# Redesigning an antibody against a Fido domain-containing protein

The target was a Fido domain-containing protein from Hyphomicrobiales.

Target sequence: MSGWRFLDREIALAIHEHVLAAHGGSVGVISEEALEGALRRPLDLARAAPRCDAARLAAATAAGFIRNHPFMQGKKRVALVALELFLADNGYDLAASDEELFVVMSQFAGREIEEEVLAGWVRDHVVSRAARGDRMRA

Starting antibody Fv, with VH and VL each numbered sequentially: VH: QVQLVQSGAEVKKPGASVKVSCKASGYTFTFYDIHWVRQAPGQGLEWMGRIVAYDDYTKYAPRLQDRVTMTRDTSTSTVYMELSSLRSEDTAVYYCARRDSEEPLGYWGQGTTVTVSS VL: DVVMTQSPLSLPVTLGQPASISCKSSQSLDDNILSSQLHWFQQRPGQSPRRLIYKVSNRFSGVPDRFSGSGSGTDFTLKISRVEAEDVGVYYCMQRYKGIPTFGQGTRLEIK

Predicted starting complex, target first:
Amino acid sequence: MSGWRFLDREIALAIHEHVLAAHGGSVGVISEEALEGALRRPLDLARAAPRCDAARLAAATAAGFIRNHPFMQGKKRVALVALELFLADNGYDLAASDEELFVVMSQFAGREIEEEVLAGWVRDHVVSRAARGDRMRA
Amino acid sequence: QVQLVQSGAEVKKPGASVKVSCKASGYTFTFYDIHWVRQAPGQGLEWMGRIVAYDDYTKYAPRLQDRVTMTRDTSTSTVYMELSSLRSEDTAVYYCARRDSEEPLGYWGQGTTVTVSS
Amino acid sequence: DVVMTQSPLSLPVTLGQPASISCKSSQSLDDNILSSQLHWFQQRPGQSPRRLIYKVSNRFSGVPDRFSGSGSGTDFTLKISRVEAEDVGVYYCMQRYKGIPTFGQGTRLEIK
């Protein structure tokens, strides 16, 4: 269909466990329906808008975990890691620090910025691995 | 093509309420916020608030927050703006608008004229 | 709230001449995370507002290159290099820094 690689349930659980091992808190899924909805969000967007870029889909991936809140703890960190992993799985790197991404994710979670604004920030900082490799070889 | 089609003009008396609809089409309704902006005759634009179509979260301009309510119906892809305790200064054209990622308020409805007269 | 102040409020211009519109914010719109969220809209007579410039200086698709935006901090400018008859209307700046969006009062551009 779209050619994008989306996160699945197994990967989302692994992210959650990883985040809690690094930052503390209680492991747990609050709602399986919320988790399924979070995972579907970027897929549904890609089907409805075939011209979406990686940045918009990465923002939708993060938004699913922030808005549906499927885990007991760590939603901002899970969303951050999920966004980075979505980009990496699709051949992109984020040219920004984890601290910068956590700040913008916190603004999104706190309703200070909209999902489309988060996507715009991601777009300003995303680099294709092929283009980055070519440029660095010069 | 993104379209926002609003309900028709309304004439109201002071103290009444008005509810304006905005039907969205051409995109996935739950992925974008809808904003409301009004314009009194011969005056500028005033932002009224926004609603997140996905989870119904709303943010209102402080000046209006006691009188404005925004709701949505995902089954009809429609947003509603209700303004209560109407005054003559609420006479305006009311617009719904959708944000794009880097292009704020890039799509506007046709506007709904609300006239408040005694 | 961030107050946006436009000047002039009325701008009569001779056809073919340049026009310049100032927009000043009550707080700096500089941000270490997001580019300045200062946008311009045009409203032709009898029409809904339409997008013109976003993030200070980026033209929306279909906007002629005679329109340009610049500025930073609290001071922003929209310029039209050669005013055409179709440019008649009201121009609004809007900020979307943290908090609620706010508009300038509008600048009415008219042909002399």

Nothing here was measured; all structures and effects on binding are predictions.

## VH F31A/S101D

The VH F31A/S101D design was predicted to bind less strongly than the starting antibody. It removed an aromatic ring from CDR-H1 and put a negative charge into CDR-H3. Neither antibody could be placed reliably on the target, so contacts could not explain the difference.

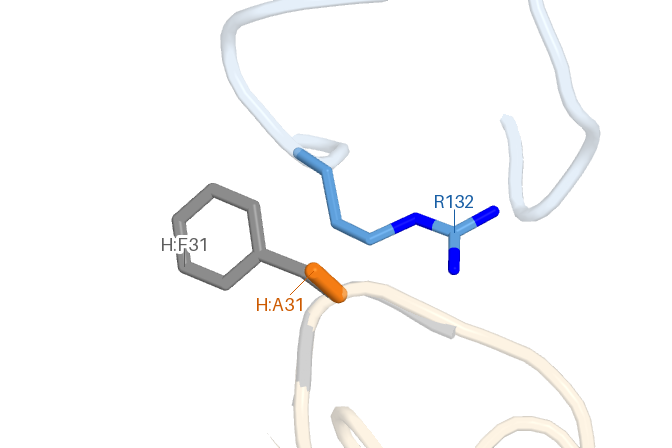
VH F31A near target R132, with the old binder laid onto the new pose (old side chain gray, new one orange, target residues blue). Throughout, dashed lines are the polar contacts of just the one model drawn; only those that persist from model to model count as bonds in the text.

## VH F31Y

For VH F31Y, the computed result was weaker binding than at the start. Tyrosine kept the ring and added a hydroxyl, but the pose remained uncertain and offered no explanation. The starting antibody stayed the best design so far.

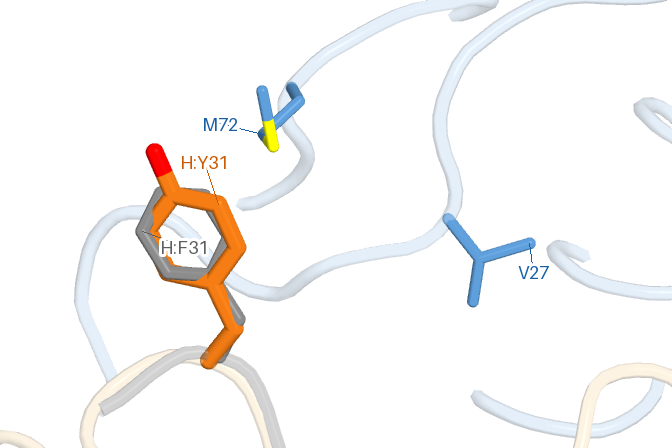
VH F31Y near target V27 and M72, with the old binder laid onto the new pose.

## VL P101F

After VL P101F, the antibody was expected to bind far more tightly. The model now settled on a pose, although the new phenylalanine in CDR-L3 only grazed target E114. So little contact hardly explains the gain; replacing a rigid proline with a large ring may instead have reshaped the loop or its packing against VH. This became the best design so far.

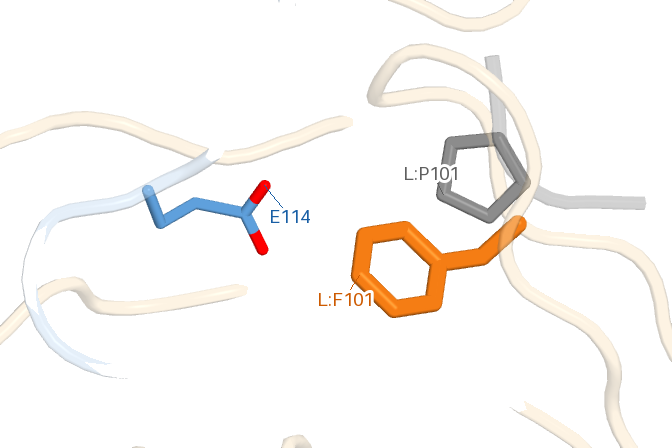
VL P101F beside target E114.

## VH F31A and VL I33V

Pairing VH F31A with VL I33V amounted to a large downgrade in predicted binding. VH F31 had rested against target R41, D44, L45 and A48, a helical surface that a broad ring can cover. Alanine gave that up and made a backbone hydrogen bond to target R56.

At VL 33, valine kept the packing against target V103 and V104 and added a backbone hydrogen bond to target W121. The missing ring therefore looked the likelier cause, though the two substitutions were not separated in this background.

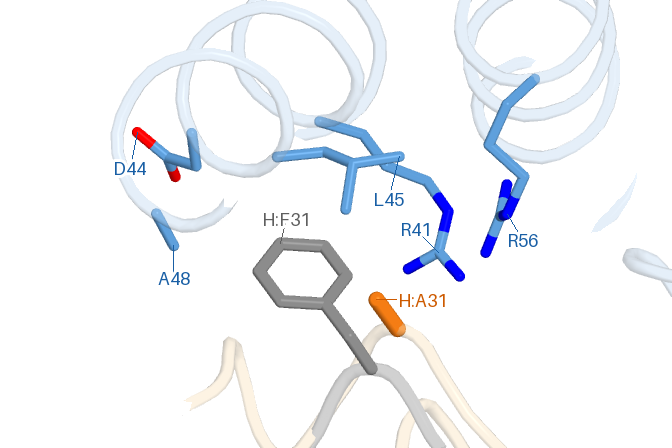
VH F31A with target R41, D44, L45, A48 and R56.

## VH V52M and VL R96K

The design with VH V52M and VL R96K was predicted to bind far less strongly than the best design so far. VH V52 had only brushed target R111. VL R96 had done much more, forming a salt bridge with target E114, hydrogen bonding to the backbone of target E112, and lying against target I113, E114 and V117.

Lysine keeps the charge but lacks arginine's flat, branched set of hydrogen bond donors. That may have mattered, as may methionine's extra length, but the new pose was too uncertain to tell.

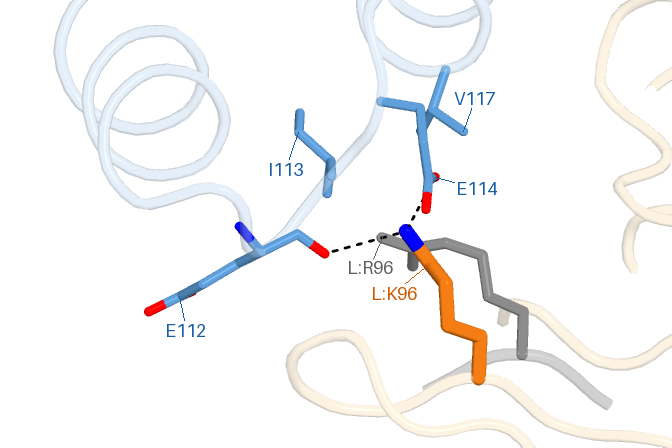
VL R96K with target E112, I113, E114 and V117.

## VH R99N and VL R96S

Much weaker binding was computed for VH R99N with VL R96S. Both arginines had formed salt bridges with target E114, and both bridges disappeared. VH N99 only skimmed target E116, where the arginine had packed, and VL S96 made no lasting target contact. Taking two partners from one glutamate was plausibly costly, though neither substitution could be blamed alone.

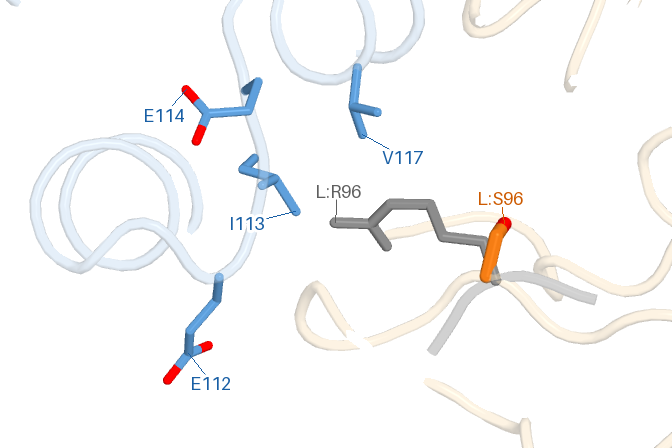
VL R96S with target E112, I113, E114 and V117.

## VH Y57H/R99Q

After VH Y57H/R99Q, the antibody was expected to bind more loosely. Histidine lay against target R111 as tyrosine had. Glutamine still reached target E114, but with a neutral hydrogen bond in place of the salt bridge, and VH R50 stopped packing against that glutamate. New contacts from VH F31, Y32 and Y54 apparently did not compensate.

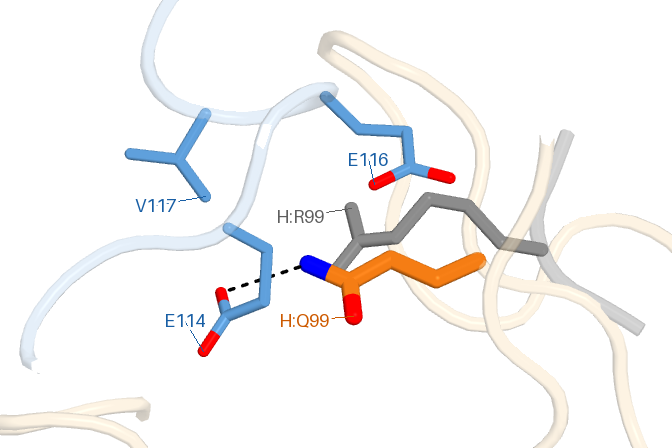
VH R99Q with target E114, E116 and V117.

## VH D33S

On its own, VH D33S was a downgrade to predicted binding. Locally the chemistry looked attractive: an aspartate close to the like-charged target E116 gave way to a serine that hydrogen bonded to target E114. However, VL R96 lost its salt bridge with E114 and its packing against target I113 and E114. That indirect loss may have outweighed the local gain.

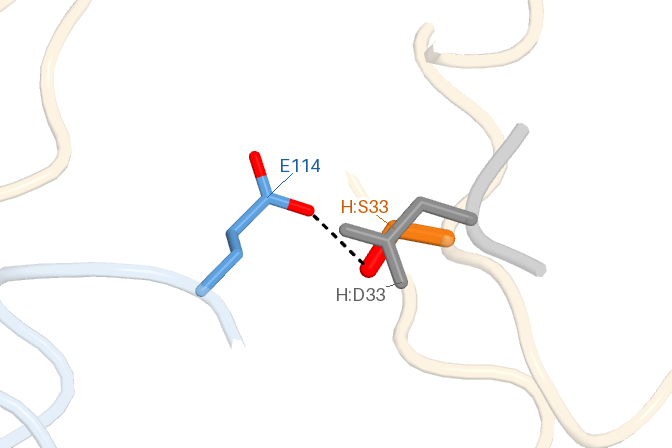
VH D33S beside target E114.

## VH Y57R and VL F101L

The design with VH Y57R and VL F101L was modelled as binding far less strongly than the best design so far, and it had no dependable pose. VH Y57 had leaned on target R111, so arginine there risked charge repulsion. Leucine also removed the VL 101 ring that had first brought a defined pose. Either could have been responsible.

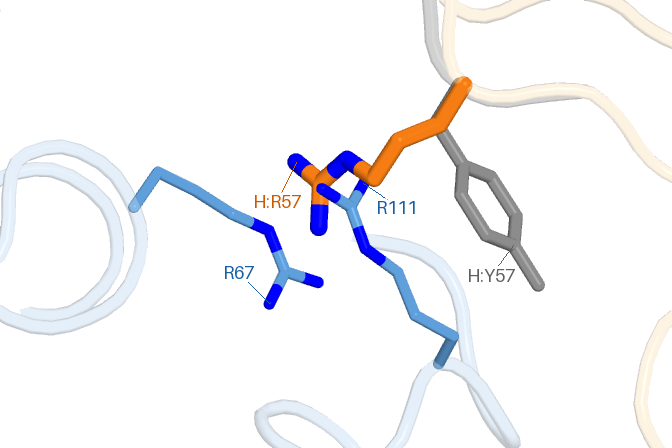
VH Y57R near target R67 and R111, with the variant laid onto the earlier design's pose.

## VH Y54E/Y57W

For VH Y54E/Y57W, computed binding was essentially unaltered. VH 54 traded a hydrogen bond to target N68 for a salt bridge with target R41, while tryptophan kept a ring against target R111. Both positions seemed to accept these alternatives, although opposing effects could have cancelled. The best design so far still carried only VL P101F.

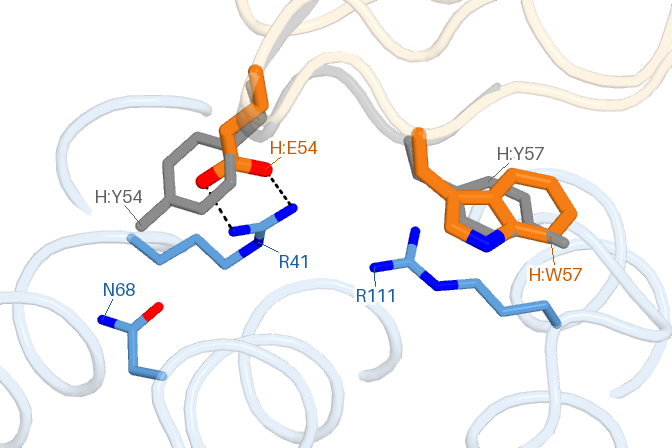
VH Y54E/Y57W with target R41, N68 and R111.

## VH R99D/E102Q

After VH R99D/E102Q, the antibody was expected to bind far more loosely. At VH 99, the salt bridge with target E114 turned into two negative charges side by side. VH E102 had paired with target R123 and sat against target G120, whereas glutamine scarcely reached R123. Losing both charge pairs while adding a repulsion probably explained the drop.

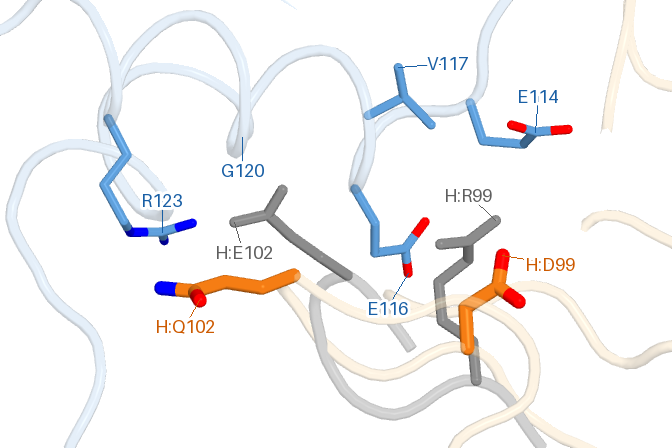
VH R99D/E102Q with target E114, E116, V117, G120 and R123.

## VH D33S and VL I33A

Combining VH D33S with VL I33A was a large downgrade in modelled binding. Serine again hydrogen bonded to target E114, and VL R96 again lost its salt bridge. Alanine made a backbone hydrogen bond to target W121 but gave up isoleucine's packing against target V103 and V104. The setback was larger than for VH D33S alone, suggesting that this hydrophobic patch needs more than a methyl group.

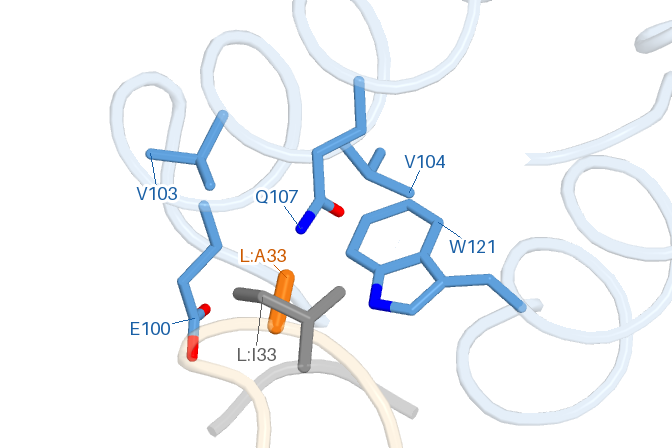
VL I33A with target E100, V103, V104, Q107 and W121.

## VH T28A/R99N

The VH T28A/R99N design was predicted to bind more strongly than the best design so far, and both substitutions were carried forward. VH 28 only brushed target A48 before and after. At VH 99, asparagine gave up the salt bridge with target E114 but hydrogen bonded to target E116 while packing against it.

VH F31, Y32 and Y54 gained contacts with target R56, E116 and R67, respectively. Those also appeared in the poorer designs containing VH R99Q or R99D, so they could not explain the gain alone. Asparagine's bond to E116, made with VL R96 still in place, may have been the difference, though a contribution from VH T28A could not be excluded.

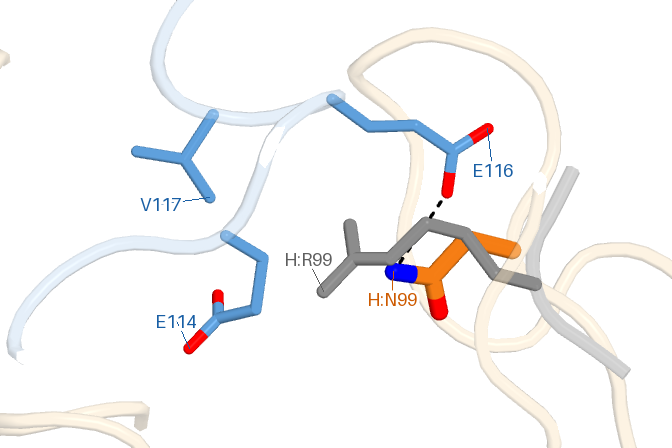
VH R99N with target E114, E116 and V117.

## VH D33S/V52E

Tighter binding was computed for VH D33S/V52E, making it the best design so far. Where valine had hardly met target R111, the longer, negatively charged glutamate formed salt bridges with both target R67 and R111. Serine turned a marginal contact with target E114 into a hydrogen bond, while VL L34 lost its packing against target V117.

This time VL R96 kept its salt bridge. The new neighbours may have suited serine better, or VH V52E may simply have outweighed its cost.

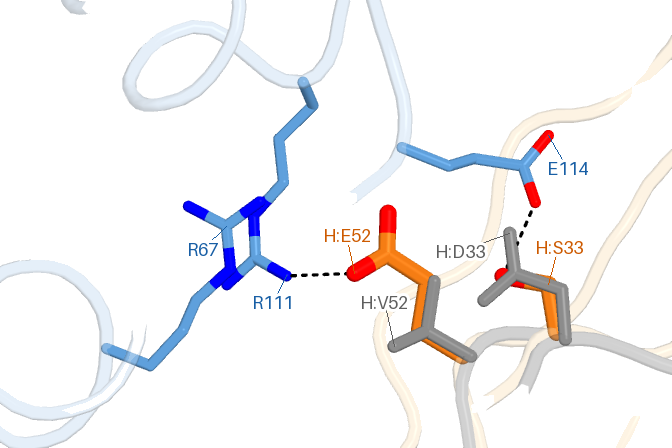
VH D33S/V52E with target R67, R111 and E114.

## VH F31V and VL K98Q

After VH F31V and VL K98Q, the antibody was expected to bind more loosely, and neither was kept. Valine retained the contact with target L45 and the backbone hydrogen bond to target R56, but no longer covered target R41 and D44. VH E52 lost its salt bridge with target R67, and VH Y54 lost contacts with target R67 and N68, though VH S33 and E52 gained others.

VL 98 made only glancing contact with target E112 either way, which pointed to the lost ring as the likelier cause.

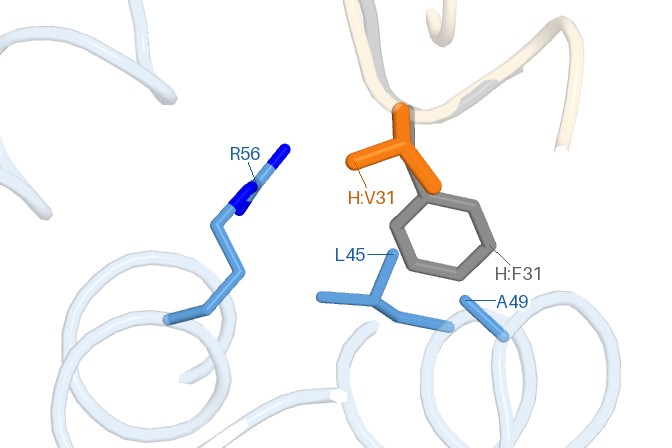
VH F31V with target L45, A49 and R56, with the old binder laid onto the new pose.

## What this target wants from a binder

The best design overall carried VH T28A/D33S/V52E/R99N and VL P101F. It had a confidently modelled interface and was predicted to bind far better than the starting antibody.

Final sequence: VH: QVQLVQSGAEVKKPGASVKVSCKASGYAFTFYSIHWVRQAPGQGLEWMGRIEAYDDYTKYAPRLQDRVTMTRDTSTSTVYMELSSLRSEDTAVYYCARNDSEEPLGYWGQGTTVTVSS VL: DVVMTQSPLSLPVTLGQPASISCKSSQSLDDNILSSQLHWFQQRPGQSPRRLIYKVSNRFSGVPDRFSGSGSGTDFTLKISRVEAEDVGVYYCMQRYKGIFTFGQGTRLEIK

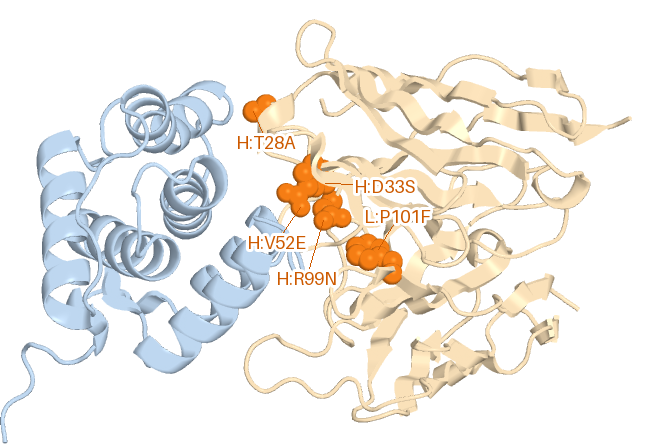
The whole final complex, with the target pale blue, the binder pale orange and side chains that differ from the start as orange spheres.

The predictions favored a network of hydrogen bond donors around target E114 and E116: arginine at VL 96 for the salt bridge, supported by VH S33, H35 and N99. Context mattered, since serine at VH 33 was part of a gain only alongside VH E52 and N99. Target R67 and R111 suited an acidic side chain at VH 52, with VH D55 and a ring at VH 57 also meeting R111.

They also favored phenylalanine at VH 31 against the target helix around L45, a sizeable hydrophobic residue at VL 33 near target V104, and phenylalanine at VL 101, which probably acted indirectly.

The changes to avoid, mostly inferred from paired substitutions, were shrinking those three hydrophobic side chains, replacing VL R96, and placing like charges together, as with aspartate at VH 99 or arginine at VH 57.